# Fitting an antibody Fv to a helical face of TnpV

This site on the TnpV protein from Lachnospiraceae posed a mixed chemical problem. Its helices presented a run of glutamates, which are costly to bury without polar partners, right beside leucines and isoleucines that prefer to be shielded from water. An antibody had to accommodate both at once.

Target sequence: MYYPDLGLSEGTGYSIGKYGRLRRKYLQEERKEEDFRLFLNGELNEHLRRVDEACEQRMEVLIEQMMGRLGVTEQLKAENQMKWVGMTNNIRNLAEEIVVEEIVYQ

Starting Fv: VH: QVQLQQSGAELAKPGASVNLSCKASGYEALFLRNHWVKQRPGQGLEWIGYIYPIIDLTSYNQQFKDKATLTADKSSSTAYMQLSRLTYEDSSVYYCARKPEFNIYSGGGLNVWGTGTTVTVSS VL: DVLMTQIPLSLPVSLGDQASISCRSSQNLLSSRGDTRLEWYLQKPGQSPKLLIYKASDRFSGVPDRFSGSGSGTDFTLKISRVEAEDLGVYYCFQYRIGRRTFGSGTKLEIK

The two are predicted to dock like this:
């Protein structure tokens, strides 16, 4: 049975963000039975919203911890802006990898 | 370059616990994710889990969550694995391995490995 | 859990032969960042494993170009164009897209 893709930005008063969209793609590709059940029960948008929220909260925590512990500070930015940008990008990429593995691909 | 030094061989009885250590040394003393891998004699590799001490994060293979406990001491750059309630199935070589942070031009996986610690569980 | 199946389990060769080792994943290994989370490792007798290939096809620093990785999605291949004695050992594929990281069962490359 085929069902249409959901509009991710409307219908609930909440826009589905990046992680909710990744979650939906994962469900459609790897967890079709769960995706179908959530859709039929009218629970899909709320599920995706909760995933978005959990991921954003987790990202904030991880980034703060990594930046603090790895010395990525305003002083580093003033002393070596290119290193600060590179480390910040690396931290965000690593945090996203962790969050997607922990929350989205379950 | 990070180098990993593992603790020496362990001989234990069924039901006991052992503690294995993995000390990082060399250029990159900052902790990255420290992975643990099991290999029974003549058999393949099994991923146990990792610890990322900087953020106190652990992740376990579900098969090992009741067997292994990962901890770390950031001040000594040492990761630890405790194996509990040992059985004969736990007799193996245990490796620690790391994926060092790379600059933007380097990639890789688990490219730094310890030499392994042999655990023998025997009556 | 992601199942990683390697074929063959044992691959007898003569030096100079081509060798081909297959790895299949029960789930797609393409990440949200567009890279494939598949690595290949070689473990020589009595040694720790060492990294050969990451992202399915990228050779790690110092790995000879006779090693090549290919494949996408769920099906992957490691090829050795001309086997040398130093290439003998057990080859493992490894996935790290899903948090329960998994090694394949291993393929022993050995002399006929």

All structures were computed, and the effect of each change was judged from a predicted interface, never from a measurement. Numbering runs sequentially along each chain. Antibody residues carry HC (heavy chain) or LC (light chain), and unprefixed residues belong to the target.

In the starting model, CDR-H2 rested on Met66, Arg69, Leu94 and Ile98. HC Arg33 and LC Arg37 formed salt bridges with Glu97, and LC Arg101 with Glu101. Each step was compared with the working design, the best one so far.

## Step 1: HC I54F + LC N28S + LC R100Y

The modelled interface deteriorated sharply. HC Ile54 in CDR-H2 had lain against Arg69 and hydrogen-bonded to it through the backbone, while neither LC residue had a stable contact. The variant could not be placed reliably. Phenylalanine may have been too bulky there, but the changes were not separated, and the starting design was kept.

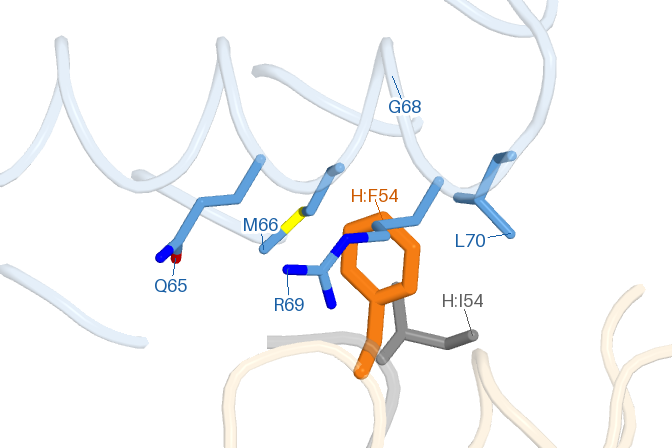
HC I54F is overlaid on the earlier pose near Met66, Arg69 and Leu70, with the old side chain gray, the new one orange and target residues blue. Dashes in these pictures mark polar contacts in a single prediction; the discussion ignores those that don't recur across predictions.

## Step 2: LC S32Y

This change greatly improved the modelled interface. The serine in CDR-L1 had reached only Leu22. Tyrosine also covered Glu96, Glu97 and Val100, and hydrogen-bonded to Glu97. A broad ring with a hydroxyl plausibly suited this mix of nonpolar surface and carboxylates.

In CDR-H3, HC Ile104 and HC Tyr105 gained contacts with Glu97, although HC Arg33 lost its salt bridge. This variant became the working design.

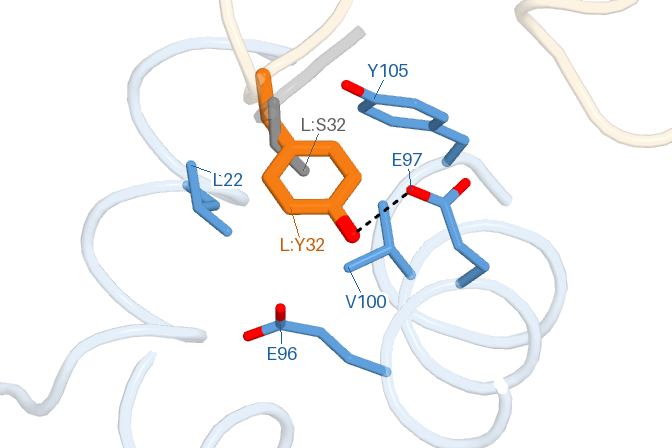
LC S32Y is shown with Leu22, Glu96, Glu97, Val100 and Tyr105.

## Step 3: LC S31Y

The modelled interface was essentially unchanged. Where the CDR-L1 serine had made no lasting contact, tyrosine lay against Glu97 and Tyr105 and hydrogen-bonded to Glu101. However, HC Tyr50 lost its bond to Glu101, and HC Ile104 and HC Tyr105 lost interactions with Glu97. The glutamates seemed mostly to have swapped partners, and the change was not kept.

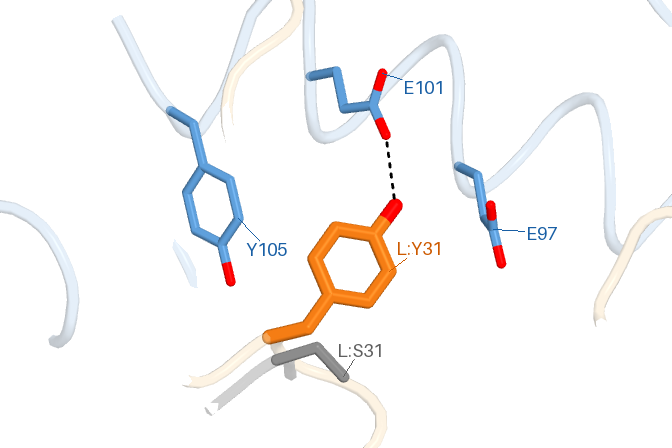
LC S31Y is shown beside Glu97, Glu101 and Tyr105.

## Step 4: HC F31L + HC I55V + LC I98P

Together these made the modelled interface much worse. HC Leu31 in CDR-H1 still met Leu70, but the shorter HC Val55 in CDR-H2 kept Leu62 and gave up Met66. LC Pro98 in CDR-L3 added Glu101 to the existing Tyr105 contact, while HC Tyr105 lost its bond to Glu97. Thinner hydrophobic packing or a stiffened loop could have been responsible. The set was discarded.

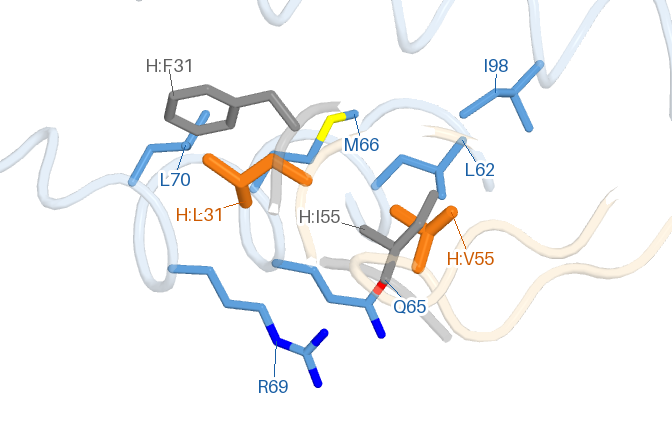
HC I55V and HC F31L are shown with Leu62, Met66, Arg69 and Leu70.

## Step 5: LC Y32N

A large deterioration of the modelled interface followed. Like the original serine, asparagine touched only Leu22, and the CDR-H3 contacts gained in step 2 disappeared. Hydrogen-bonding ability was apparently insufficient without the ring's reach, so LC Tyr32 stayed.

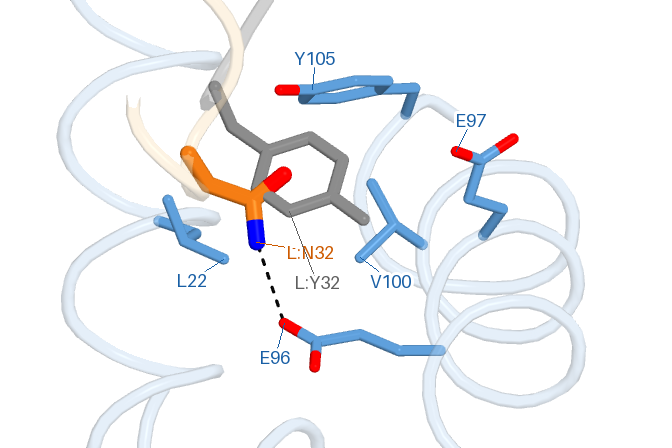
LC Y32N is shown with Leu22, Glu96, Glu97 and Val100.

## Step 6: LC S31Y + LC T36Y + LC I98P

The modelled interface deteriorated. This time LC Tyr31 only grazed Glu97, and LC Tyr36 in CDR-L1 found no stable partner, just like the threonine before it. LC Pro98 again met Glu101 and Tyr105, but HC Tyr52 left Leu94 and HC Tyr105 left Glu97. The proline had now appeared in two unfavorable sets, though never alone. Nothing was carried forward.

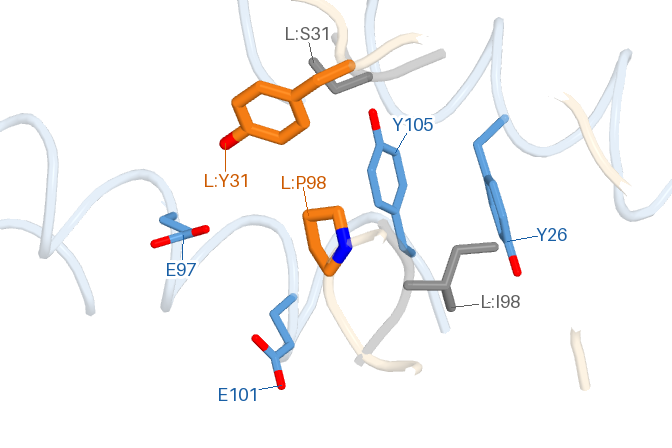
LC I98P and LC S31Y are shown near Tyr26, Glu97, Glu101 and Tyr105.

## Step 7: HC L57W + HC I104H + LC R37K

With these changes the modelled interface worsened. HC Trp57 in CDR-H2 kept the leucine's contact with Glu102 but traded Ile98 for Arg58. HC His104 lost the isoleucine's packing against Asn93, Leu94 and Glu97.

LC Lys37 in CDR-L1 preserved the charge but not the Glu97 salt bridge, perhaps because lysine lacks arginine's broad guanidinium group. New hydrogen bonds to Glu102 and Tyr26 did not appear to compensate, and the working design stood.

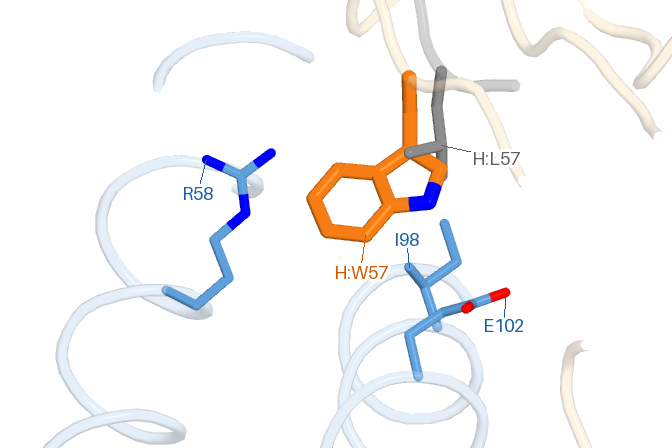
HC L57W is shown with Arg58, Ile98 and Glu102.

## Step 8: LC S31D

Here the modelled interface deteriorated. Aspartate merely brushed Tyr105, while HC Ile104 and HC Tyr105 came away from Glu97. Uncharged serine and tyrosine had both been tolerated, which suggested that negative charge was unwelcome so near Glu97 and Glu101. The serine remained.

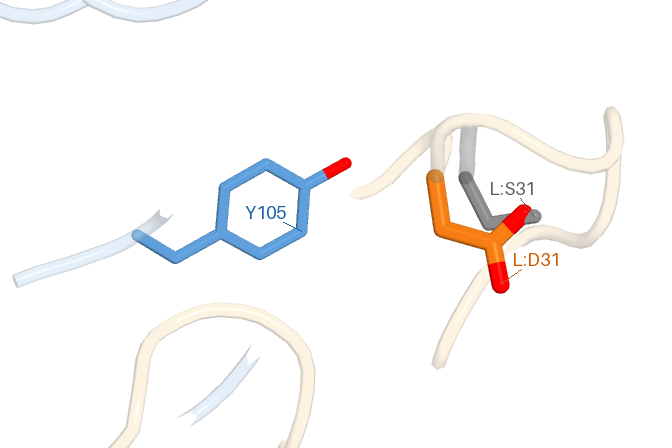
LC S31D is shown next to Tyr105.

## Step 9: HC F31M + HC I104L + LC Y32N

The result was a far poorer modelled interface. HC Met31 retained Leu70, but HC Leu104 lost the isoleucine's contacts and only skimmed Asn90. LC Asn32 hardly engaged its neighbors. That change had caused a large loss alone, so little could be concluded about the HC changes, and none was kept.

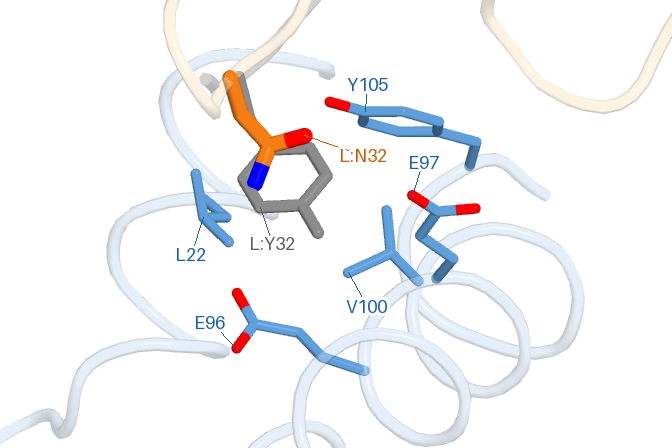
LC Y32N is shown among Leu22, Glu96, Glu97, Val100 and Tyr105.

## Step 10: LC Y32R

The modelled interface deteriorated severely. Tyrosine had spanned Leu22, Glu96, Glu97 and Val100, whereas arginine yielded no dependable pose. A positive charge might seem a natural match for glutamates, but it probably could not substitute for a flat ring on this partly nonpolar patch. The change was rejected.

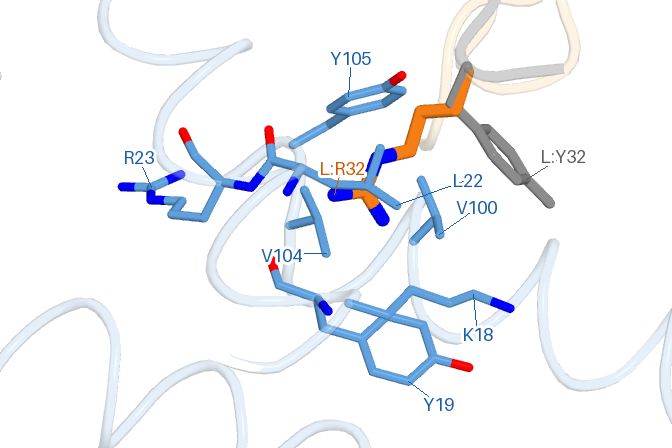
LC Y32R is overlaid on the earlier pose near Lys18, Leu22, Arg23 and Val100.

## Step 11: HC F102I + HC Y105F + LC Y32K

This set left the modelled interface much worse. In CDR-H3, HC Phe102 had covered Leu70, Asn90 and Ile91, and HC Tyr105 had bonded to Glu97 through a hydroxyl that phenylalanine lacks. The LC Tyr32 ring was gone too. With the binding pose uncertain, the loss could not be apportioned, and the set was dropped.

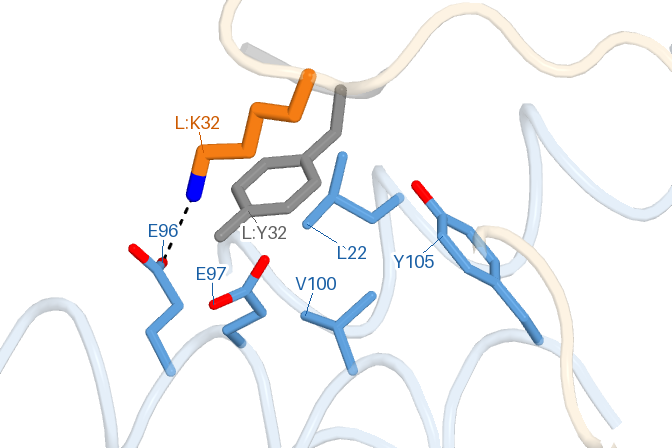
LC Y32K is shown with Leu22, Glu96, Glu97 and Val100.

## Step 12: LC Y32I + LC R33D + LC R37Y

The modelled interface suffered a large deterioration. LC Ile32 reached only Leu22. LC Arg33 had bonded to Asn93 and formed salt bridges with Glu96 and Glu97, and LC Arg37 had paired with Glu97. Neither replacement held a contact. CDR-L1 had lost both ring coverage and complementary charge, and a restored HC Arg33 salt bridge apparently could not offset that. The working design was retained.

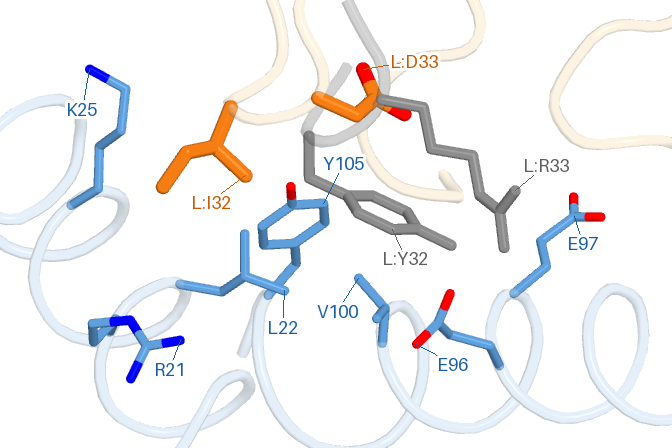
LC Y32I and LC R33D are shown near Leu22, Lys25, Glu96 and Glu97.

## Step 13: HC Y52W + HC N103F + LC Y32R

The modelled interface worsened greatly. HC Tyr52 in CDR-H2 had rested on Leu94 and Ile98, and HC Asn103 in CDR-H3 on Asn90, but the variant's placement was too uncertain to read new contacts. LC Y32R had done similar damage alone, leaving the larger HC side chains unjudged. The set was not adopted.

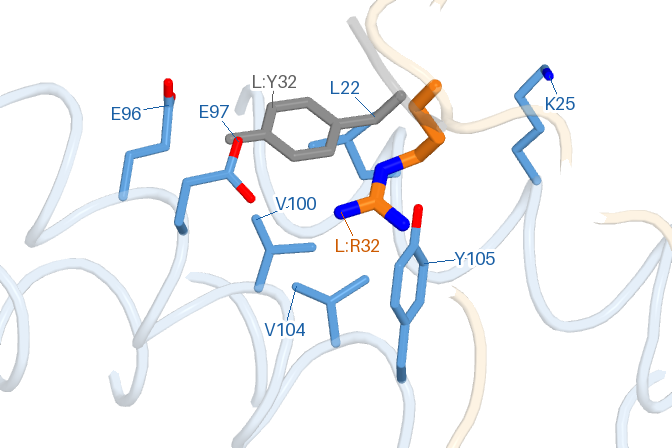
LC Y32R is superimposed on the earlier pose near Leu22, Lys25, Glu96 and Val100.

## Step 14: HC Y52I + LC S31Y + LC G99N

The modelled interface improved. HC Ile52 kept Ile98 but released Leu94. LC Tyr31 lay across Glu97, Glu101 and Tyr105 and hydrogen-bonded to Glu101. In CDR-L3, LC Asn99 pressed against Glu101, which glycine had scarcely reached. LC Tyr32 now bonded to Glu96 and, through a backbone interaction, to Tyr105.

The heavy-chain losses of step 3 recurred, and HC Glu101 moved near the like-charged Glu97. Since LC S31Y alone had been neutral, the gain presumably needed one or both companion changes. All three were kept.

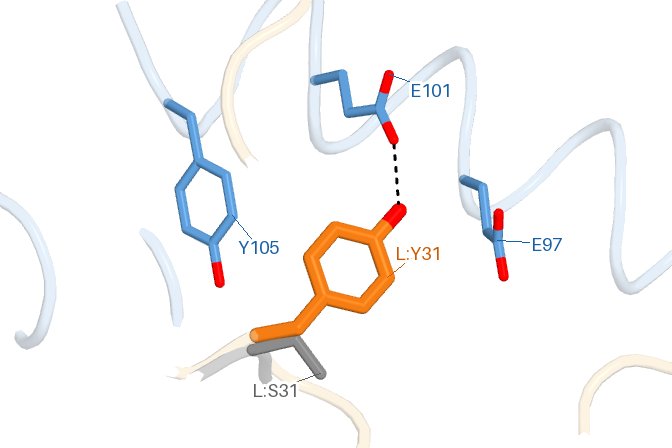
LC S31Y is shown with Glu97, Glu101 and Tyr105.

## The resulting design

Step 14 gave the best design overall, carrying HC Y52I + LC S31Y + LC S32Y + LC G99N. Its interface was predicted with confidence and was greatly improved over the start.

Final Fv: VH: QVQLQQSGAELAKPGASVNLSCKASGYEALFLRNHWVKQRPGQGLEWIGYIIPIIDLTSYNQQFKDKATLTADKSSSTAYMQLSRLTYEDSSVYYCARKPEFNIYSGGGLNVWGTGTTVTVSS VL: DVLMTQIPLSLPVSLGDQASISCRSSQNLLYYRGDTRLEWYLQKPGQSPKLLIYKASDRFSGVPDRFSGSGSGTDFTLKISRVEAEDLGVYYCFQYRINRRTFGSGTKLEIK

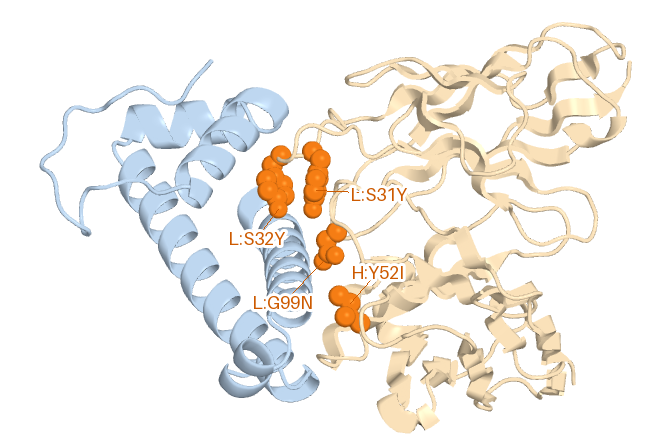
The final complex is shown with the target pale blue, the antibody pale orange and the side chains that differ from the start as orange spheres.

## What the predictions favored

The clearest preference was for tyrosine at LC 32, spanning Leu22 and Val100 while offering a hydroxyl to the neighboring glutamates. Serine, asparagine and arginine were each far poorer in direct comparisons. LC Tyr31 extended the coverage toward Glu101 and Tyr105, but an improvement came only together with HC Ile52 and LC Asn99.

Around those rings, the best model used LC Arg33, LC Arg37 and LC Arg101 to pair with Glu96, Glu97 and Glu101. Nonpolar HC Phe31 and HC Ile54 covered the Leu70 patch, HC Ile52 and HC Leu57 covered Ile98, and LC Ile98 met Tyr105. These roles rested on contacts and combined changes, so they were less certain.

The predictions argued against replacing LC Tyr32 or putting an acid at LC 31. More tentatively, they disfavored proline at LC 98 and removal of the CDR-L1 arginines. Overall, they favored tyrosines where the target's acidic and nonpolar surfaces met, with arginines alongside to balance the charge.